Designing a helical binder for a DUF4440 domain-containing protein

The site on this bacterial DUF4440 domain-containing protein poses a problem of mixed chemistry. It is built mostly from beta strands, which present aromatic and aliphatic side chains among several arginines. A binder has to cover the greasy patches without leaving charged and polar groups short of partners. All structures and binding outcomes here are computer predictions, not measurements.

The target sequence: MTRVTVAALSLVLGTALLAHAQESGLESTIARFAASWNRGDAGTIASFVASAGVSLELDDGPAGPLGSRQAAAALRRMFEGHETVSVRPGTVRIVGGAPQRAYGQLDWRVRARGTTVTERRTVFIALVREPAGWRITHIRLLR

The starting binder, with 89 residues: MSEEEEKELKEASFFIEAMLFELPYLGAGEEARENLEEFRSLFNEGSKEAEEFLVSFLKENKELEKENPVAFYKKFLKEMKEFLKKFNQ

Co-folded model of the target and the binder:
């Protein structure tokens, strides 16, 4: 009774803890990304770029894959024309496999500089798991 | 539009975008990509038919998605193709 019951519970608990740690790492990355987007901190956002680079689809069209320096420059130009009102993380989905993949969505409330009209934009991101952590492969501004 | 409807459309939009990245992992060919891009365009332009199709599909297949995600994705690609055929008539 005792030995078999303990072994089964340990396996279930061990699996659950591992899954929670992986979700926490992704959740933390998305929260840091959202906070950096809220500040317009292109440099910090660029630190999340995947080793193979990031593809951007911003208002000036597609670019990439870009390294972190080029990505920071592109993001900085985008932020110069906009004043962020708020950024909230939205849907997150992990897809298993090799490589492990994830997708996230942010709600970006933003105003073009010099105006009072607040727009709602969606920031879609694609991520892959690398040895150092979750990294961003794509950022797309949706309508 | 209600808050619930707006949330449903955001979830649907997210699904479309994620599917574009997942197609290679499903072994989907160029036809599936072209169909998904066409559907994405209709959805993003505000087609009520496309919006209703995808929102309904996601609601009706929640359990299939949990039980057999590959079957869920393949079912979506098939039904989306049929939707496009009817829409383009």
């Amino acid at each position: 009774m005792t030995r078999v019951t303990v072994a089964a519970l340990s396996l279930v608990l061990g699996t659950a803890l591992l899954a929670h740690a992986q979700e926490s790492g992704l959740e933390s990355t998305i929260a840091r990304f959202a906070a950096s987007w809220n500040r317009g901190d292109a440099g910090t956002i660029a630190s999340f770029v995947a080793s193979a680079g990031v593809s951007l689809e911003l208002d000036d069209g597609p670019a990439g894959p870009l390294g972190s320096r080029q990505a920071a420059a592109a993001l900085r130009r985008m932020f110069e024309g906009h004043e962020t009102v708020s950024v909230r993380p939205g849907t997150v989905r992990i897809v298993g496999g090799a490589p492990q993949r994830a997708y996230g969505q942010l709600d970006w409330r933003v105003r073009a500089r010099g105006t009072t009209v607040t727009e709602r934009r969606t920031v879609f991101i694609a991520l892959v798991r690398e040895p150092a952590g979750w990294r961003i492969t794509h950022i797309r501004l949706l309508r | 539009m209600s808050e619930e409807e707006e949330k449903e459309l955001k979830e649907a939009s997210f699904f479309i975008e994620a599917m574009l990245f997942e197609l290679p992992y499903l072994g989907a060919g160029e036809e599936a990509r072209e169909n998904l891009e066409e559907f994405r365009s209709l959805f993003n332009e505000g087609s009520k038919e496309a919006e209703e199709f995808l929102v309904s599909f996601l609601k009706e297949n929640k359990e299939l998605e949990k039980e057999n995600p590959v079957a869920f994705y393949k079912k979506f690609l098939k039904e989306m193709k049929e939707f496009l055929k009817k829409f383009n008539q």

The binder meets the site mainly through its first helix. There F14, A18 and F21 lie against the target's Y103, while E6, E17 and E22 form salt bridges with the target's R120, R140 and R101, respectively. Each candidate mutates the running best, initially this starting binder, and replaces it only if predicted to bind better.

Once Y25->W is made, in the first helix, the predicted interaction with the target is undermined. The binder's tyrosine rests against the target's R101, and tryptophan keeps that contact while also reaching P99. Aromatic rings often sit well against arginine and proline, so the contacts do not explain the loss. The mutation is dropped.

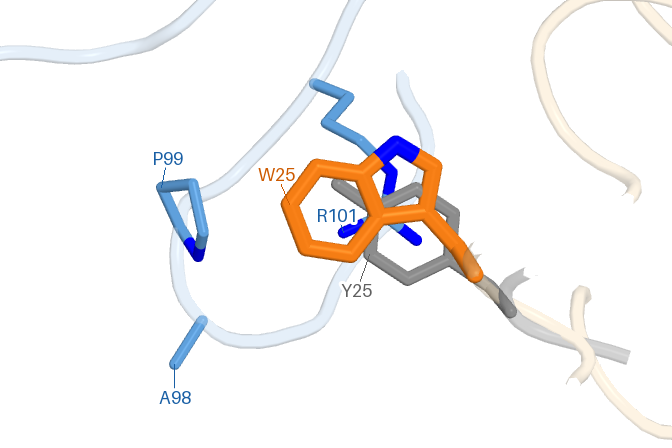
Y25->W beside the target's P99 and R101, with the old side chain in gray, the new one in orange and target residues in blue. Throughout, dashed lines are the polar contacts of just the one model drawn; the text follows the consensus of the predictions, so the two can differ.

Together, F21->S and Y25->F leave the design an equally good binder in the prediction. The binder's F21 lies against the target's Y103, F124, H138 and R140. Serine retains only the packing with Y103, but it hydrogen-bonds to R140, and the binder's E17 gains a backbone hydrogen bond involving that arginine. The new F25 touches the target's P99 and R101. Polar bonds may be compensating for lost packing, though the two mutations cannot be separated. Neither is kept.

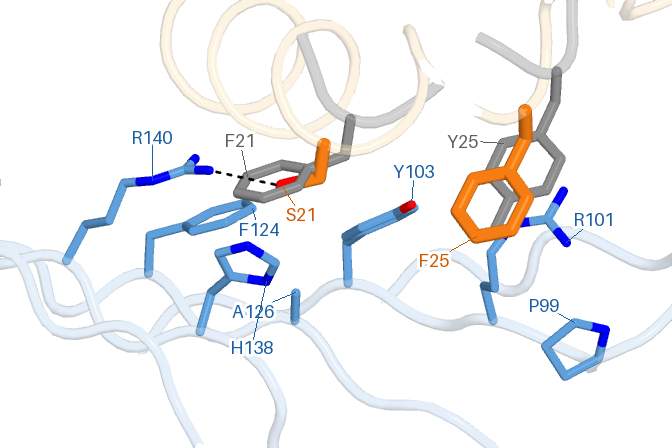
F21->S and Y25->F with the target's P99, R101, Y103, F124, H138 and R140.

The F14->W variant is predicted to bind the target worse. The binder's F14 sits in the middle of the strand surface, among the target's T91, R93, Y103, G104, Q105 and F124. Tryptophan keeps all these neighbors and adds a hydrogen bond to the G104 backbone. Glycine, having no side chain, leaves room for a ring, but perhaps not comfortably for one this large. Phenylalanine stays.

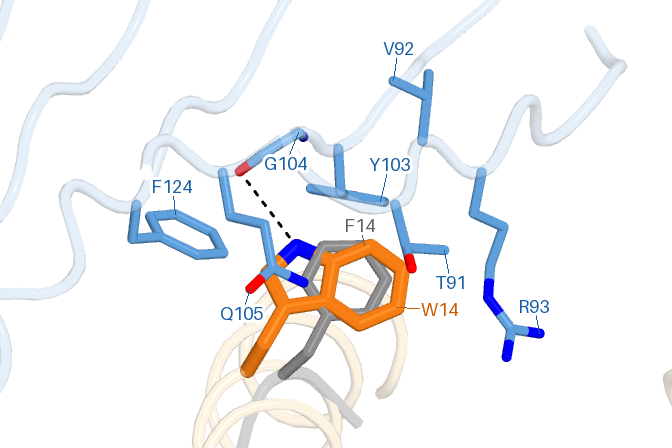
F14->W among the target's T91, R93, Y103, G104, Q105 and F124.

In comparison to the running best, the binder carrying F21->Y and Y25->D shows a large loss of predicted affinity. No reliable bound arrangement emerges, so the new contacts are unknown. The pair adds a hydroxyl to the ring beside the target's H138 and removes the ring that covers its R101. Either could be responsible, and both are discarded.

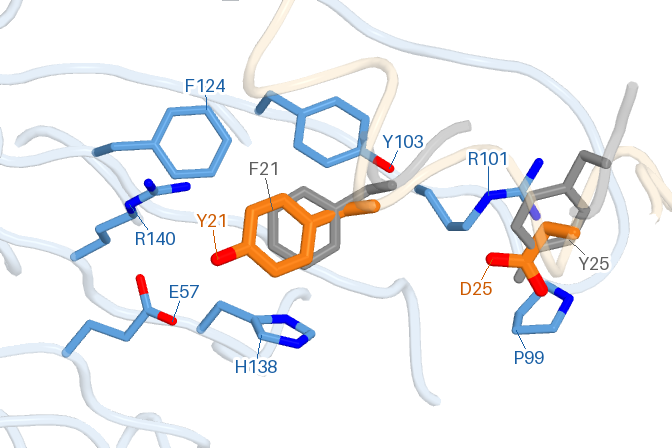
F21->Y and Y25->D with the target's R101, Y103, F124, H138 and R140.

Once F21->S and E22->M are made, the computed interaction is severely undermined, and the binder cannot be placed with confidence. The binder's E22 normally touches the target's V95, hydrogen-bonds to Y103 and pairs with R101. Methionine can supply the greasy contact but has no charge. Since F21->S was tolerated alongside Y25->F, suspicion falls on the missing glutamate, although this pair cannot prove it. The running best is unchanged.

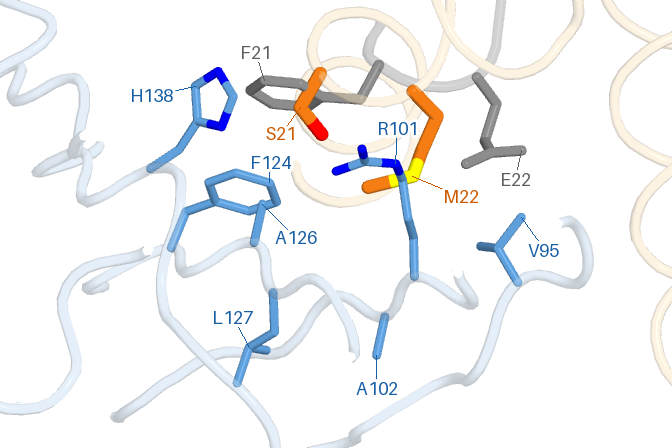
F21->S and E22->M near the target's V95, R101, F124 and H138.

Y25->D on its own leaves the design a much weaker binder in the prediction. Aspartate forms a salt bridge with the target's R101 in place of the tyrosine's packing. That arginine already has the binder's E22 as a partner, so a further acid plausibly offers less than a ring covering it. This mutation could also account for the earlier loss alongside F21->Y. It is not retained.

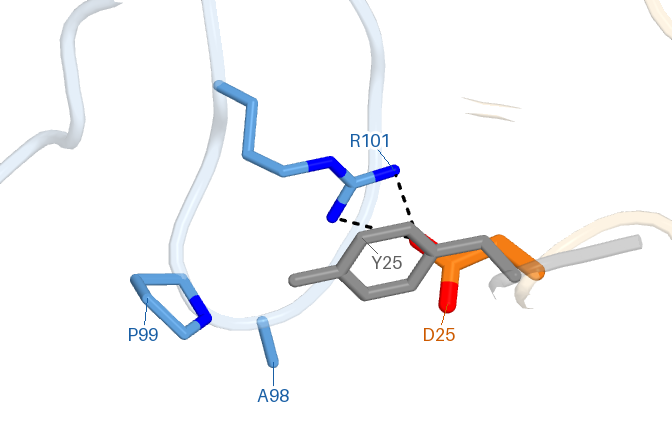
Y25->D beside the target's P99 and R101.

The variant with E17->G and L20->Y is expected to bind far worse. The binder's E17 lays its carbon chain against the target's F124 and L142 and pairs its carboxylate with R140. Glycine loses the salt bridge and nearly all the packing, and it also tends to destabilize helices. Tyrosine at position 20 leans on R140, which leucine only grazes. Losing E17 is the likelier cause, though it is not tested alone, and the pair is set aside.

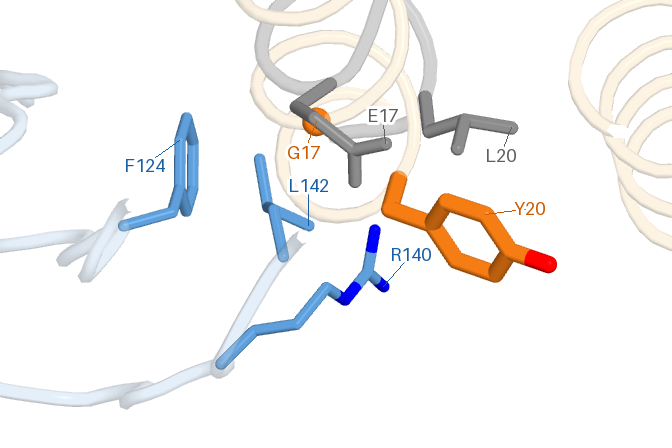
E17->G and L20->Y with the target's F124, R140 and L142.

Relative to the running best, the binder carrying E6->L shows essentially no change in predicted affinity. Near the start of the first helix, E6 forms a salt bridge with the target's R120, whereas leucine hardly reaches it. Salt bridges at the edge of an interface compete with water and often contribute little, which may be the case here. With no gain, E6 remains.

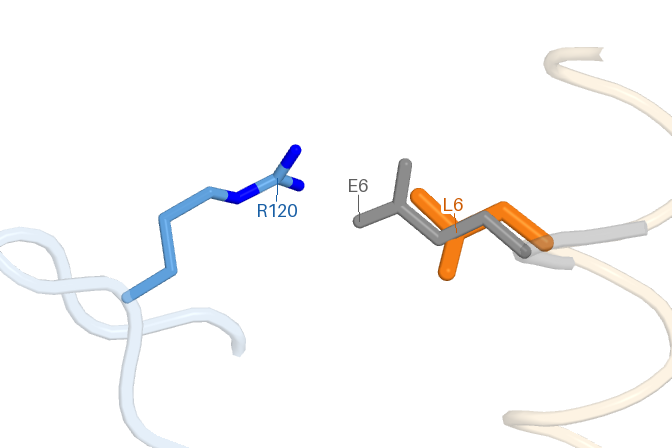
E6->L beside the target's R120.

Once E11->T and F43->G are made, the modelled interaction is undermined. The binder's position 11 only brushes the target's T91 with either side chain, and position 43, in the second helix, has no lasting contact with the target. The contacts therefore offer no explanation. Replacing a large hydrophobic residue with glycine might loosen the binder's own fold. Neither mutation is carried forward.

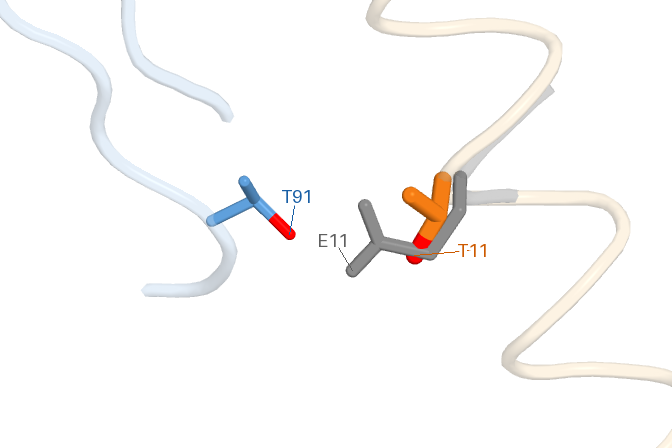
E11->T beside the target's T91.

E11->D leaves the design an equally good binder, by prediction. The shorter acid hydrogen-bonds to the target's T91, which glutamate scarcely touches. An exposed hydrogen bond may simply replace one with water, bringing little net benefit. The running best keeps E11.

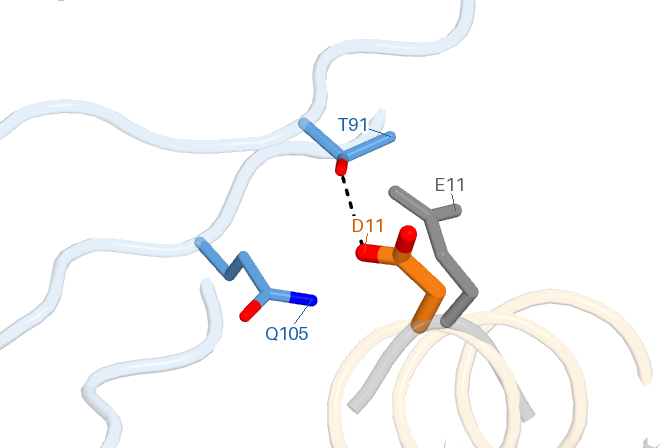
E11->D near the target's T91 and Q105.

The variant with S13->Q and P69->I is predicted to bind the target better. In the first helix, serine makes only glancing contact with the target's L142, while the longer glutamine settles against it. Position 69, in the fourth helix, has no consistent target contact before or after, but replacing proline could steady that helix. Better packing, a better fold or both may contribute. The pair becomes the new running best.

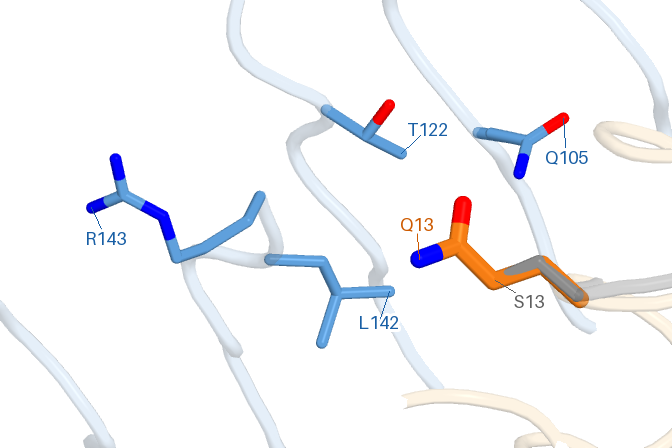
S13->Q near the target's Q105, T122, L142 and R143.

Against this running best, the binder carrying F21->Y and Y25->W shows a loss of predicted affinity. The binder's F21 now reaches the target's A126 as well as Y103, F124, H138 and R140, and tyrosine gives up A126 and R140. At position 25, both old and new rings touch the target's P99 and R101. Because Y25->W was already unfavorable alone, F21->Y cannot be assigned the blame. Both are dropped.

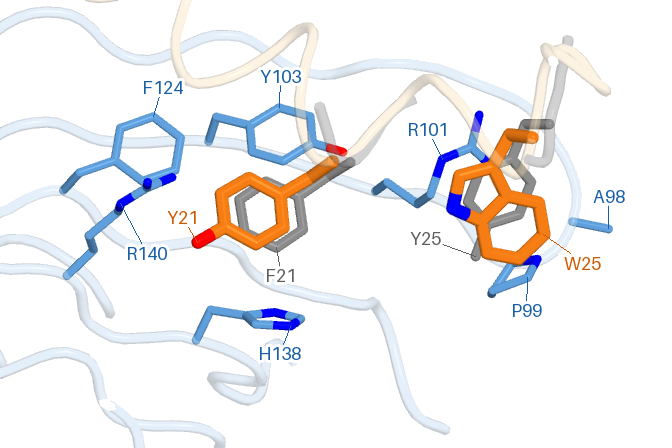
F21->Y and Y25->W with the target's P99, R101, Y103, F124, H138 and R140.

Once F21->N is made, the predicted interaction with the target is strengthened. Asparagine loses the ring's packing with the target's F124, A126 and R140, but stays against Y103 and H138 and hydrogen-bonds to both H138 and R140. The backbone hydrogen bond between the binder's E17 and R140, seen earlier with serine at 21, returns. A small amide can donate and accept hydrogen bonds, which seems to suit this polar corner better than a ring does. N21 joins Q13 and I69 in the running best.

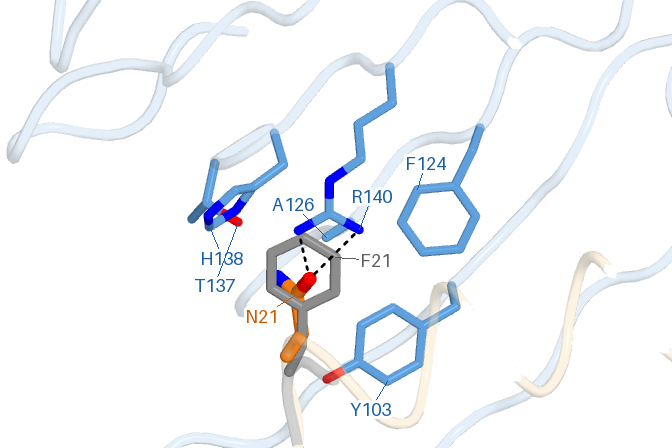
F21->N among the target's Y103, F124, A126, H138 and R140.

E22->N leaves the design a much weaker binder in the prediction. Asparagine still touches the target's V95 and hydrogen-bonds to Y103, but loses the salt bridge to R101 and the packing with R101 and Y103. The hydrogen bonds linking the binder's E17 backbone and N21 to the target's R140 also disappear. Glutamate's reach and charge may thus help position the whole helix. E22 stays.

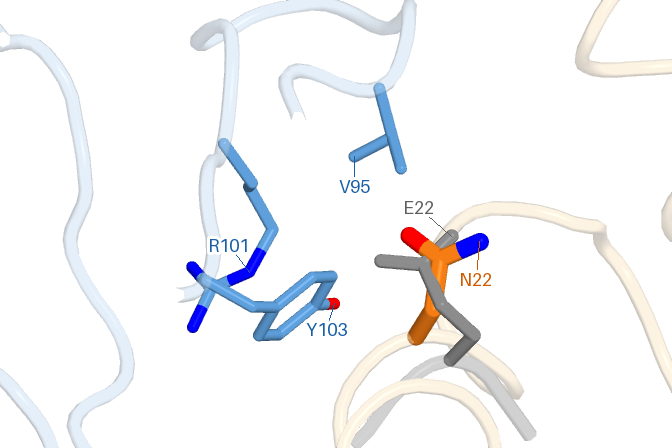
E22->N with the target's V95, R101 and Y103.

The E22->V variant is expected to bind far worse, and it yields no trustworthy bound structure. Valine is short, branched and nonpolar, so it can neither pair with the target's R101 nor hydrogen-bond to Y103 through its side chain. Any hydrophobic match with the target's V95 appears insufficient, and the mutation is discarded.

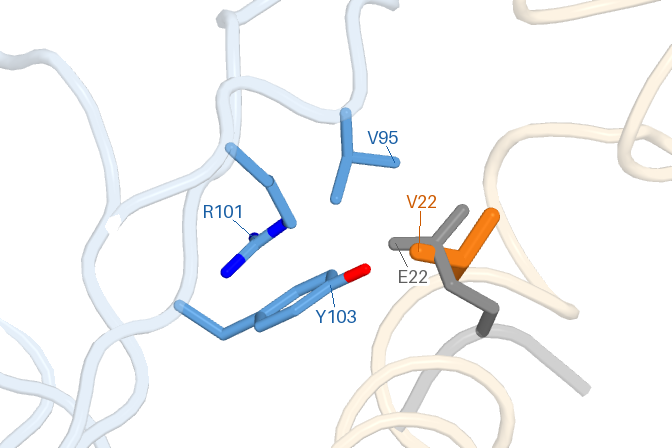
E22->V with the target's V95, R101 and Y103.

Compared with the running best, the binder carrying E11->P and E22->Y shows a large loss of predicted affinity. Tyrosine lies against the target's V95, R101 and Y103 and hydrogen-bonds to the G96 backbone, but lacks glutamate's bonds to R101 and Y103. The binder's N21, Y25 and I69 gain contacts with Y103, R101 and V95, respectively, while N21 loses its hold on H138 and R140, and E17 its backbone bond with R140. Position 11 stays clear of the target, although proline could distort the helix. The loss fits the other E22 replacements, but either mutation may contribute, and neither is kept.

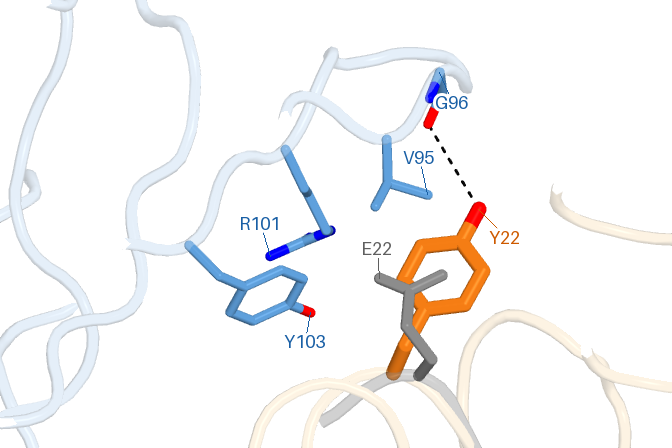
E22->Y with the target's V95, G96, R101 and Y103.

Once Q13->R is made, the predicted interaction is about the same as in the running best. Arginine keeps the contact with the target's L142, touches R143 and hydrogen-bonds to its backbone, while the binder's E22 slips away from V95. These changes may cancel, and both long side chains appear able to cover L142. Q13 remains.

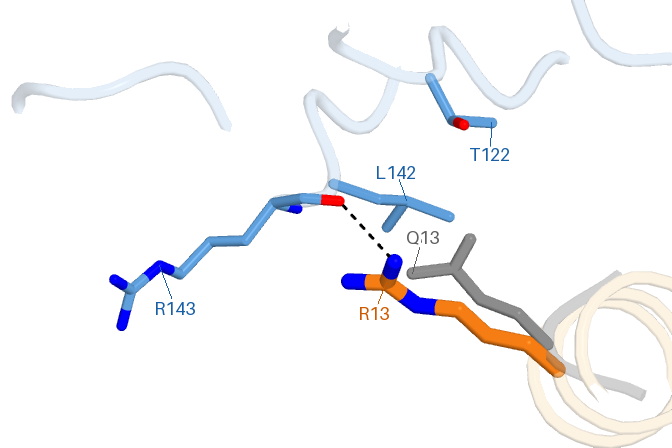
Q13->R near the target's T122, L142 and R143.

F87->N leaves the design an equally good binder, as computed. This position, near the end of the fourth helix, makes no persistent target contact with either residue, consistent with the lack of effect. The mutation is not adopted.

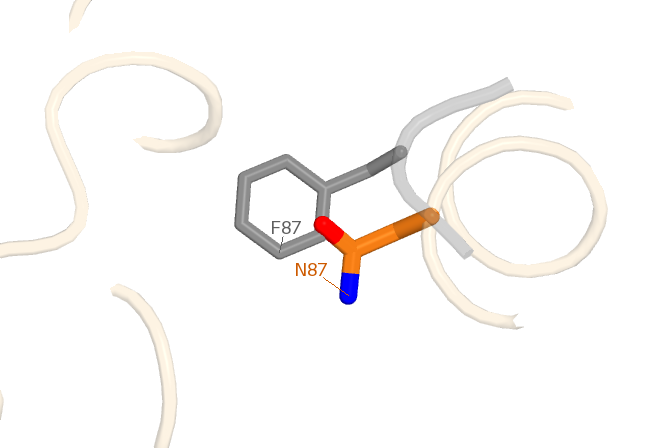
F87->N, with no target residue close enough to be drawn.

The best design overall carries S13->Q, F21->N and P69->I. It is predicted to bind far better than the starting binder, and its interface is modelled with confidence.

Its sequence: MSEEEEKELKEAQFFIEAMLNELPYLGAGEEARENLEEFRSLFNEGSKEAEEFLVSFLKENKELEKENIVAFYKKFLKEMKEFLKKFNQ

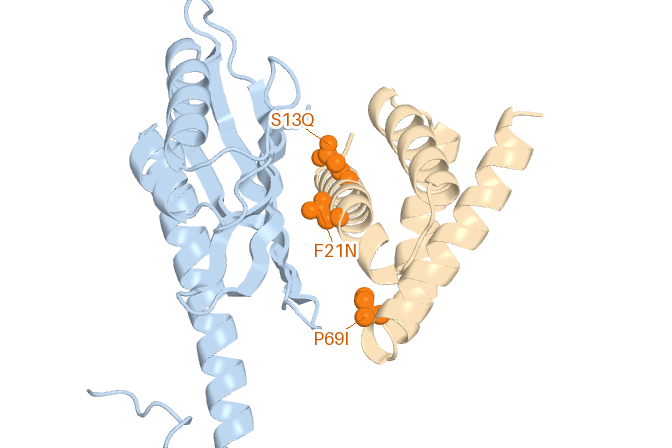
The whole final complex, with the target in pale blue, the binder in pale orange and side chains that differ from the start as orange spheres.

The predictions favor a helix lying across the target's strands, with packing in the middle and well-placed polar groups on either side. At binder position 14 they prefer phenylalanine to tryptophan, over the target's Y103, G104 and F124. Position 22 is especially demanding, favoring a glutamate that reaches the target's R101 and Y103, since every candidate replacing it fares far worse. Position 21 does best with asparagine, bonded to the target's H138 and R140, and position 25 is suited by tyrosine against P99 and R101. Glutamate at 17, spanning the target's F124, L142 and R140, and a long side chain at 13, covering L142, are also favored, though the evidence for both comes from paired mutations, as it does for isoleucine at 69.

Binder positions 6, 11 and 87 each tolerate a substitution with little predicted effect. The changes to avoid are tryptophan at 14 or 25, aspartate at 25, loss of the glutamate at 22 and, less certainly, glycine or proline within the helices. An added hydrogen bond or salt bridge is not enough by itself, and the predictions seem to reward one mainly when the side chain also fits its surroundings.